# Reviewing a minibinder against a Bacillota methyltransferase domain-containing protein

This site on a methyltransferase domain-containing protein from Bacillota poses a mixed chemical problem. Leucines and tyrosines lie among charged side chains and exposed backbone, so a binder must cover greasy surface without stranding polar groups away from water.

Target sequence: MNKPYYLAYEERYKKVHSMNIAWFGSRPTLEVLKWVEEYQIPGNEVILEVGCGEGRDLIYLAGLGYRVKGVDISPTAIQYCKKLARKREVEIDLLVCDGLYLVDELGAETFNWIYSVGTLHMLVDQNHRDRFLKNIYQILKPGGKALLVNMGDGKEEYITDKTKAFEEEERNHPDGVIRVASTSCRKVNWDYHLRELKKAGFTVEKQLSTENEEYGKCMTVYLTKES

The starting minibinder, 89 residues long: MSKKEKPKKLYKFFKNLFKSVKPGKKPTKKQQKKAEKDAKEVEKSFEPEDPELKFMLRTIERAVRQGEALSKSERKFTLEYVKELEEEE

In silico complex, binder last:
Amino acid sequence: MNKPYYLAYEERYKKVHSMNIAWFGSRPTLEVLKWVEEYQIPGNEVILEVGCGEGRDLIYLAGLGYRVKGVDISPTAIQYCKKLARKREVEIDLLVCDGLYLVDELGAETFNWIYSVGTLHMLVDQNHRDRFLKNIYQILKPGGKALLVNMGDGKEEYITDKTKAFEEEERNHPDGVIRVASTSCRKVNWDYHLRELKKAGFTVEKQLSTENEEYGKCMTVYLTKES
Amino acid sequence: MSKKEKPKKLYKFFKNLFKSVKPGKKPTKKQQKKAEKDAKEVEKSFEPEDPELKFMLRTIERAVRQGEALSKSERKFTLEYVKELEEEE
């Protein structure tokens, strides 16, 4: 049975965690903090992160009293996030879940607040991107809001060879050069991104070019599901 | 002023606040006003590019200003996070 290319990230997590290191840094994503503050998100409402990985954003928000839930397809990343949550003595609701099946696992119209950082850009097949976006739209309540942050300068188009996603390559990491799965990546321009967002049903409230320490130039969108 | 002075001021603010407002107890009106005043002074010491620490400061101060109790875990997380940033630098 062939594994989907987007599961290559599980192999990368396995590799780096076996070396007692994290793949991502521990600092929160600034775009997420700005979004949470802009909407003055109430502490009694659940904030869902789709593709939460090692949990750096969830841990930070939970530590400051926000109610948070995270999903990620990687059991290894979720296990790491659970360990970190225990170390920090914070409670976080975590689930291993494929982002293409969110409605099945979480139910339609369940959340007012959803964010996803760096997950959509790992999906190279358009049908996978469309399904991911539609699932996020469907689990939002009417009037609910989402934040997406993904790699790209809004002009350059780029796509990796998904058949090589599980092949190892050398990568620079703060702890040295390590060999990890190459994974997958796709960059789209703004016109393309806006079309796929509207196709999923979203209203785009803000379109921002941001810079992220982990990903460099990012396309950041504030989305709404209309009432 | 070195990078470590900002985390030290923030750490001291939280430590003093948490001595005054006990875990699980709602702050008094006097404590709410003092927290707001002190937080404004600490924020003046931040550089524009410290949004992470500003978010933390604003979040905790807002909860206190609104009369909300802070849990034991929130207090522990806050102090440890700032201390770890201080030690990393």
């Amino acid at each position: 049975m062939n594994k989907p290319y987007y599961l290559a990230y599980e192999e990368r997590y396995k590799k780096v965690h076996s070396m007692n290191i994290a793949w991502f840094g521990s600092r929160p994503t600034l775009e997420v903090l700005k979004w949470v503050e802009e909407y003055q998100i109430p502490g009694n409402e659940v904030i869902l992160e789709v593709g939460c990985g090692e949990g750096r954003d969830l841990i930070y928000l939970a530590g400051l009293g926000y109610r948070v839930k995270g999903v990620d397809i990687s059991p290894t990343a979720i296990q790491y996030c659970k360990k970190l949550a225990r170390k920090r003595e914070v409670e976080i609701d975590l689930l291993v879940c494929d982002g293409l099946y969110l409605v099945d696992e979480l139910g339609a119209e369940t959340f007012n607040w959803i964010y996803s950082v760096g997950t959509l850009h790992m999906l190279v097949d358009q049908n996978h991107r469309d399904r991911f976006l539609k699932n996020i739209y469907q689990i939002l309540k009417p009037g609910g809001k989402a934040l997406l942050v993904n790699m790209g300068d809004g002009k350059e188009e780029y796509i990796t060879d998904k058949t090589k996603a599980f092949e190892e390559e050398e990568r620079n990491h703060p702890d040295g050069v390590i060999r990890v799965a190459s994974t997958s990546c796709r960059k789209v321009n703004w016109d393309y991104h806006l079309r796929e967002l509207k196709k999923a049903g979203f209203t785009v409230e803000k379109q921002l070019s941001t810079e992220n320490e982990e990903y460099g130039k990012c396309m950041t969108v504030y989305l709404t599901k209309e009432s | 002023m070195s990078k470590k002075e900002k985390p030290k001021k923030l750490y001291k603010f939280f430590k003093n606040l948490f001595k005054s407002v006990k875990p699980g107890k709602k702050p008094t009106k006097k404590q709410q006003k003092k927290a707001e005043k002190d937080a404004k002074e600490v924020e003046k010491s931040f550089e524009p590019e410290d949004p992470e620490l500003k978010f933390m400061l604003r979040t905790i101060e807002r909860a206190v200003r609104q009369g909300e109790a802070l849990s034991k875990s929130e207090r522990k997380f806050t102090l440890e996070y700032v201390k770890e940033l201080e030690e990393e630098e």

Every structure and binding outcome here is computed, and none is measured. Each mutant carries one binder swap and is compared with the baseline, the best design so far.

## Y81D

Binder Y81, on helix 4, rests against target Y60. Predicted binding after Y81D is greatly reduced. No reliable pose emerges, perhaps because aspartate is too short and polar to cover the target ring.

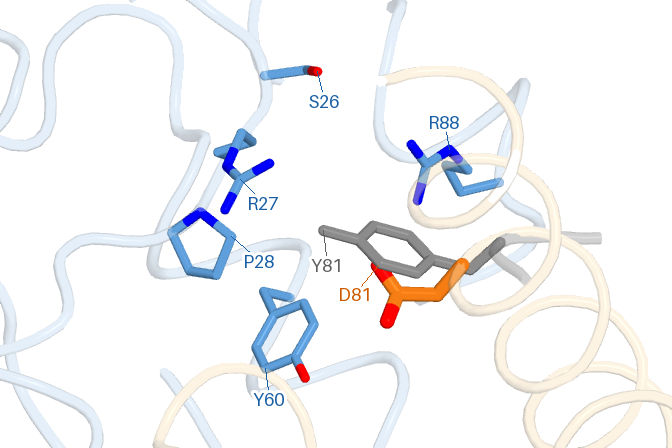
Y81D near target R27, Y60 and R88, with the old side chain gray, the new one orange and target residues blue. Dashes in these pictures mark polar contacts in a single prediction; a bond that most other predictions lack is treated as absent in the text.

## M56V

Binder M56, on helix 3, touches target Y60 and L64. The computed verdict on M56V is much worse binding. The mutant cannot be placed confidently; short, branched valine may lack the reach or suit the helix poorly.

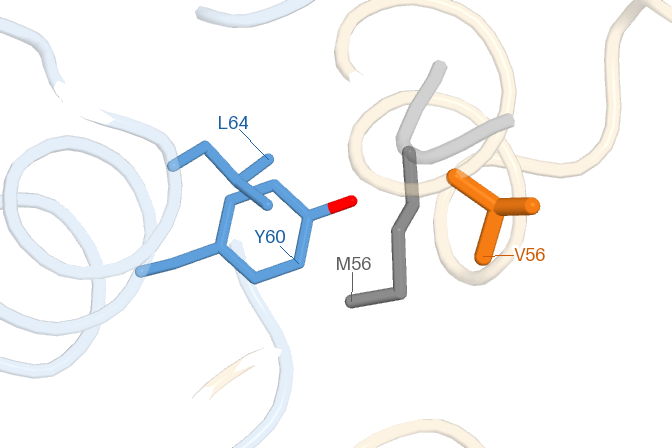
M56V laid onto the earlier design's pose, beside target Y60 and L64.

## Y81E

Y81E puts glutamate in place of the tyrosine touching target Y60. Against the baseline, it is predicted to bind worse. It forms salt bridges with target R27 and R88, but the Y60 contact and binder E84's bridge disappear. The new charge pairs apparently cannot repay those losses.

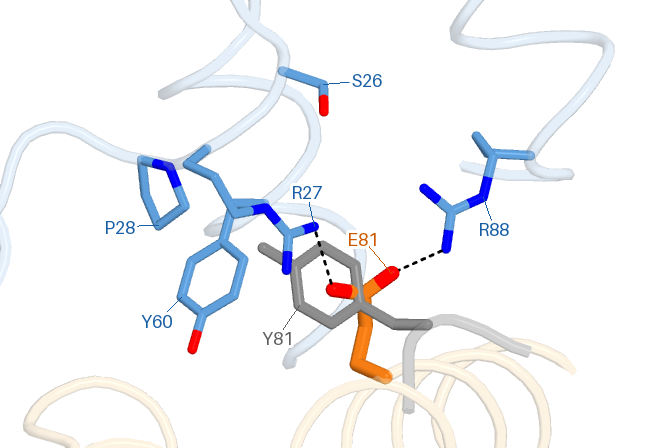
Y81E with target R27, Y60 and R88.

## F55Q

Binder F55, on helix 3, nestles among target L33, V36, E37, Y60, L61, L64 and Y66. Once F55Q is introduced, the modelled interaction weakens sharply. No dependable pose remains, probably because a polar amide cannot replace a ring in this largely hydrophobic pocket.

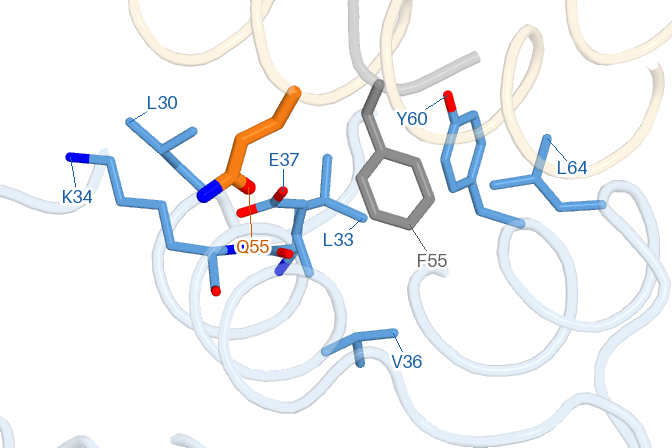
F55Q among target L33, V36, Y60 and L64.

## E74R

Binder E74, on helix 4, touches target G65. With E74R, predicted binding moves upward, and this mutant becomes the baseline. Arginine lies against target L64 and G65 and hydrogen-bonds to the L64 backbone. That bond plausibly helps, since arginine can donate to a carbonyl and glutamate cannot.

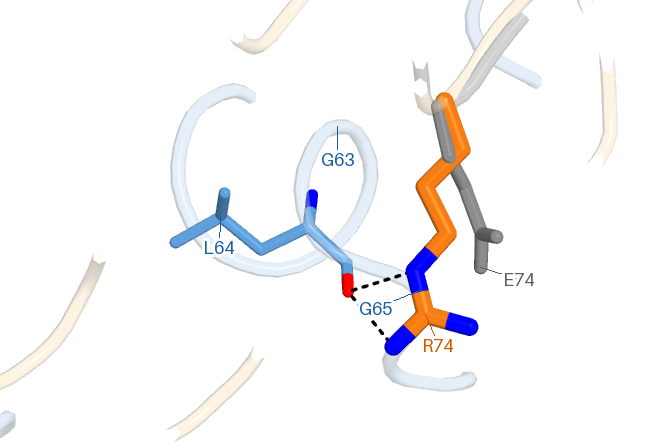
E74R beside target G63, L64 and G65.

## F77L

Binder F77, on helix 4, covers target I59, Y60, G63, L64 and R88. After F77L, the binder is expected to lose affinity. Leucine retains only target G63 and R88, suggesting that this patch needs the ring's breadth.

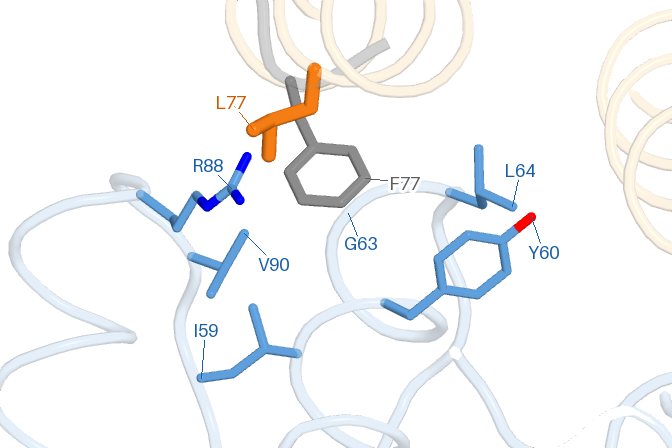
F77L facing target I59, Y60, G63, L64 and R88.

## E89D

The binder's own E89, its last residue, has no steady target contact. Predicted binding after E89D is about unchanged, and the swap is not kept. Aspartate also finds no lasting partner, which probably explains the tie.

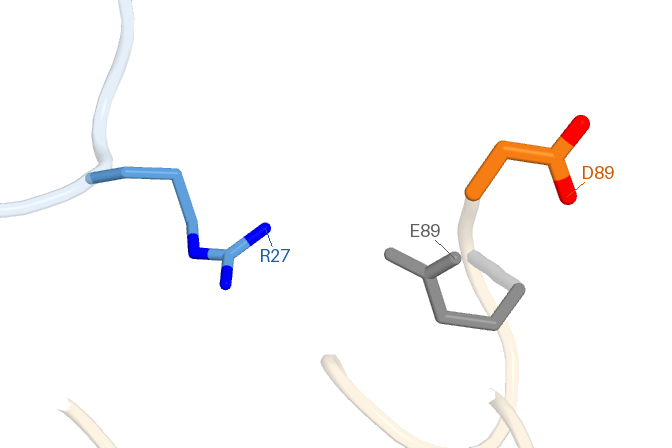
Binder E89D near target R27.

## E52Y

Binder E52, on helix 3, touches target R27, P28, L33 and Y60 and forms a salt bridge with R27. For E52Y, the modelled verdict is weaker binding. Tyrosine reaches target L30 and hydrogen-bonds to the P28 backbone, but giving up the bridge and the packing against Y60 may cost more.

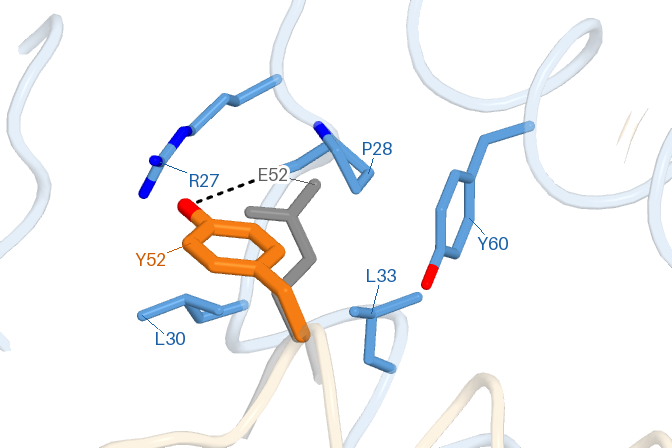
E52Y with target R27, P28, L30, L33 and Y60.

## Y81R

Y81R replaces the tyrosine lying against target Y60 with arginine. The mutant is predicted to bind better and becomes the baseline, retaining E74R. Arginine preserves the Y60 contact that glutamate loses. Binder E80 gains a salt bridge to target R88, and binder E52 switches from a backbone to a side-chain hydrogen bond with target Y60, so the benefit may be indirect.

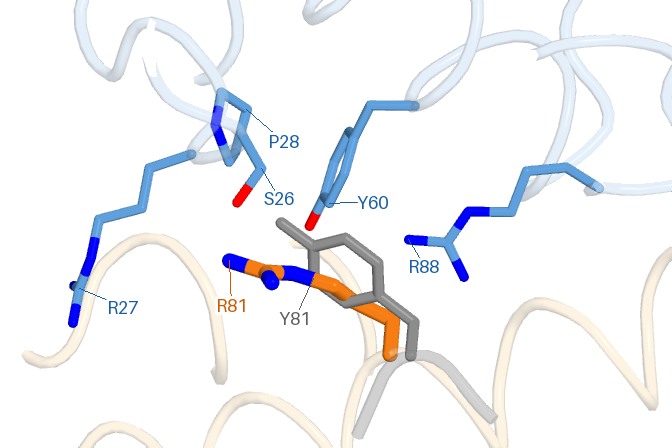
Y81R beside target R27, Y60 and R88.

## E49D

Binder E49 sits in a loop without a lasting target partner. With E49D in place, the computed interaction persists at similar strength, and the baseline stands. Aspartate is equally unengaged, so side-chain length probably matters little here.

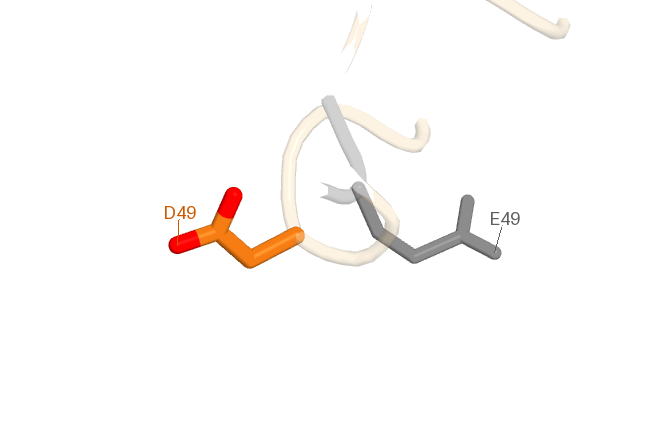
E49D, with no target residue close enough to draw.

## E80D

Binder E80, on helix 4, pairs with target R88. E80D moves predicted binding in neither direction and is not kept. That bridge disappears, as does the one from binder K76 to target E89, suggesting that both contribute little.

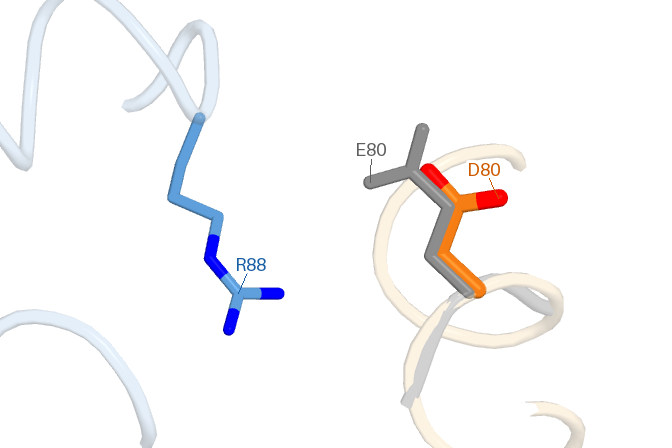
E80D near target R88.

## F77G

In this baseline, binder F77 spans target Y60, G63, L64 and R88. After F77G, a large loss of affinity is expected. Glycine only grazes target G63; removing the side chain probably uncovers the patch and may loosen the helix.

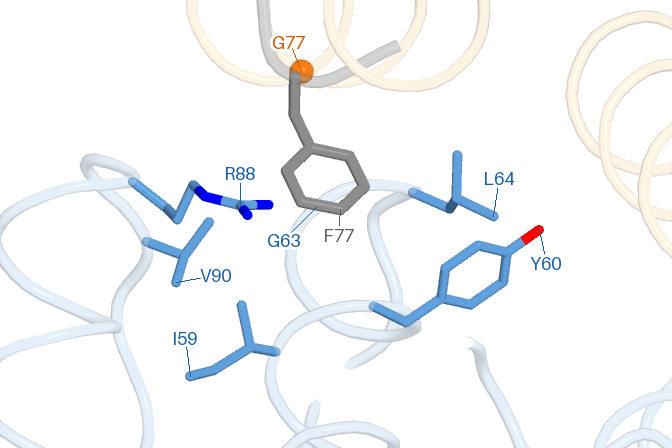
F77G opposite target Y60, G63, L64 and R88.

## F77V

F77V puts valine in place of the same ring over target Y60, G63, L64 and R88. Predicted binding is reduced. Valine reaches only G63, and binder E80 and E84 lose their bridges to target R88. Like leucine, it seems too small.

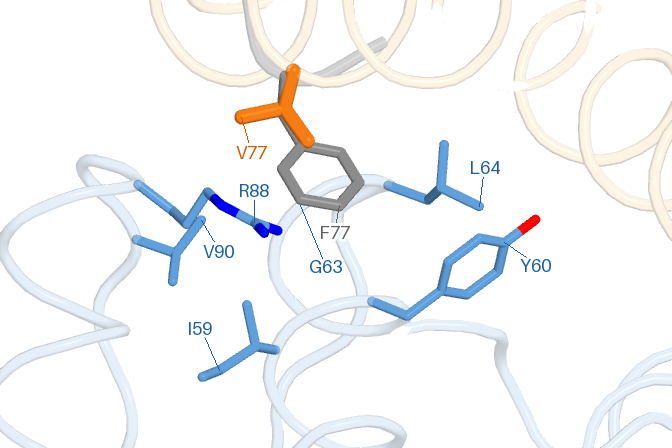
F77V with target Y60, G63, L64 and R88.

## E84Y

Binder E84, on helix 4, forms a salt bridge with target R88. The computed verdict on E84Y is worse binding. Tyrosine finds no steady partner, while binder F77 and E80 also lose touch with target R88. The bulky ring may disturb that whole cluster.

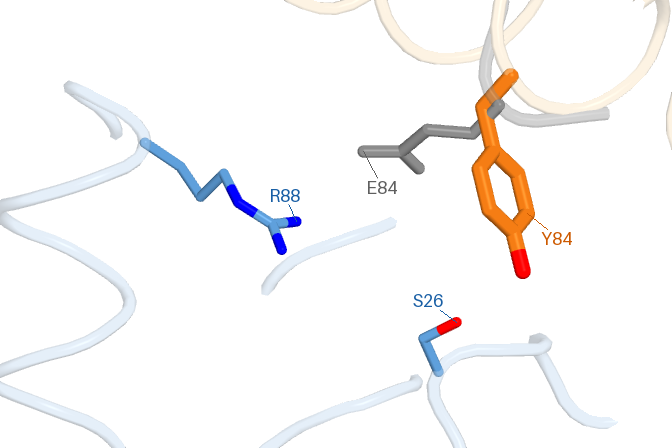
E84Y near target S26 and R88.

## F55I

F55I substitutes isoleucine for the ring in the pocket that runs from target L33 and V36 to Y60 and Y66. Relative to the baseline, predicted binding is far worse. Isoleucine keeps target L33, V36 and L64 but misses E37, Y60, L61 and Y66. Hydrophobicity alone appears insufficient without the ring's size and shape.

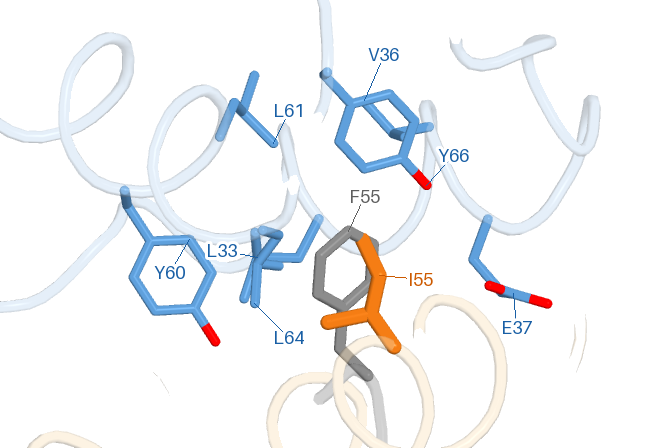
F55I among target L33, V36, Y60, L61, L64 and Y66.

## P51V

Binder P51, on helix 3, touches target L30. Once P51V is introduced, the modelled interaction strengthens, and the swap joins the baseline. Valine contacts target L30 and K34, while binder R58 gains a bridge to target E37 and binder T59 a hydrogen bond to target Y66. Broader packing or a slightly reseated helix could explain the gain.

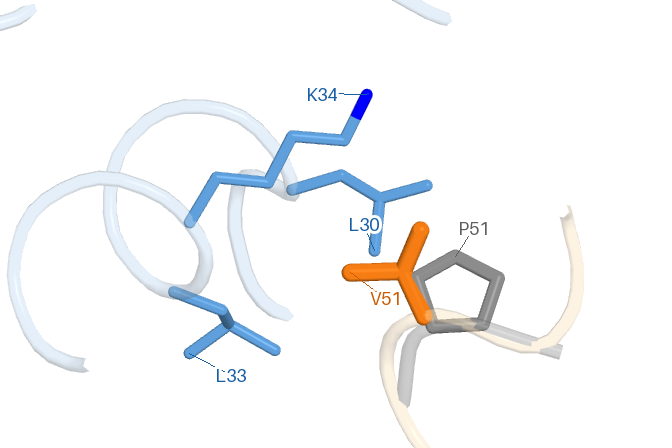
P51V beside target L30, L33 and K34.

## E84Q

E84Q neutralizes a binder glutamate paired with target R88. Predicted binding shows no clear shift, so the baseline stays. Glutamine makes no steady contact, and binder F77 loses target R88. The bridge thus seems dispensable, pointing to wider disruption as the cost of E84Y.

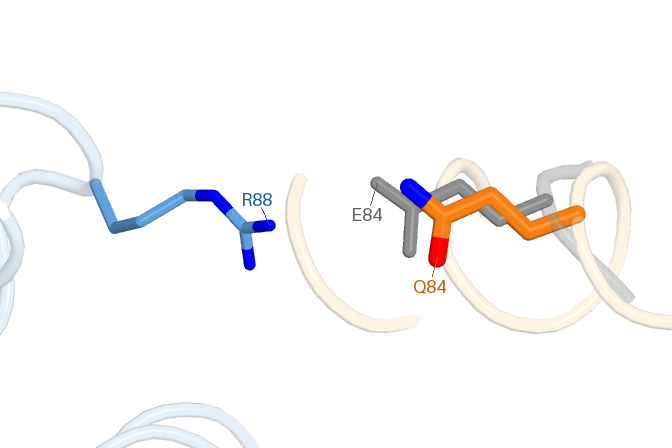
E84Q near target R88.

## T59D

Binder T59, on helix 3, touches and hydrogen-bonds to target Y66. After T59D, affinity is expected to fall below the baseline. Aspartate keeps both interactions, so the contacts do not explain the loss.

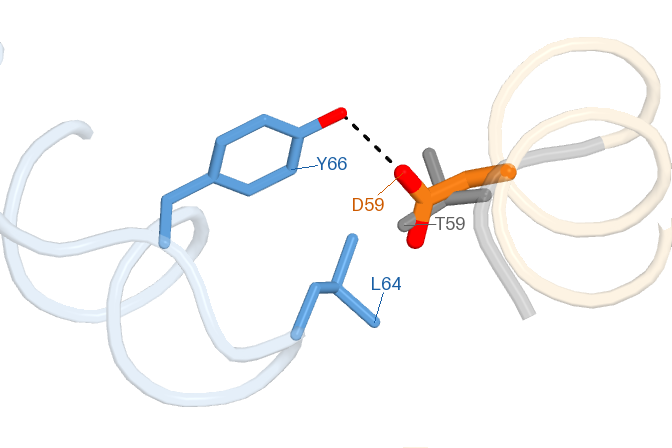
T59D beside target L64 and Y66.

## P51V, E74R and Y81R together

The best design carries these three swaps. Its interface is modelled with confidence, and it is predicted to bind far better than the start.

Final sequence: MSKKEKPKKLYKFFKNLFKSVKPGKKPTKKQQKKAEKDAKEVEKSFEPEDVELKFMLRTIERAVRQGEALSKSRRKFTLERVKELEEEE

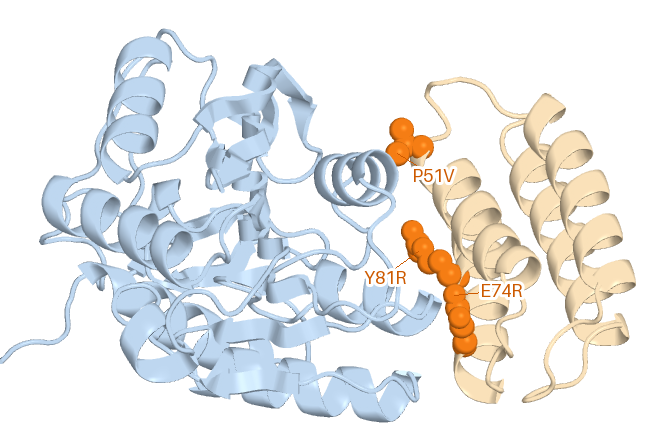
The final complex, with the target pale blue, the binder pale orange and the side chains changed by P51V, E74R and Y81R as orange spheres.

## What this target wants

The predictions favor an interface built on two binder phenylalanines: F55 in the hydrophobic pocket and F77 across target Y60, G63 and L64. Every smaller or more polar replacement tried there lowers predicted binding. Between them, methionine is strongly preferred to valine at binder position 56.

Around that core, the predictions favor valine at binder position 51 against target L30 and K34, arginine at 74 as a donor to the target backbone, and a long side chain at 81 that holds target Y60, with arginine the best tried. They also favor keeping binder E52 and T59.

The swaps to avoid include acids at binder position 81, aspartate at 59, and tyrosine at 52 or 84. Individual salt bridges to target R88 appear expendable, and the predictions do not reward trading ring contacts to gain them.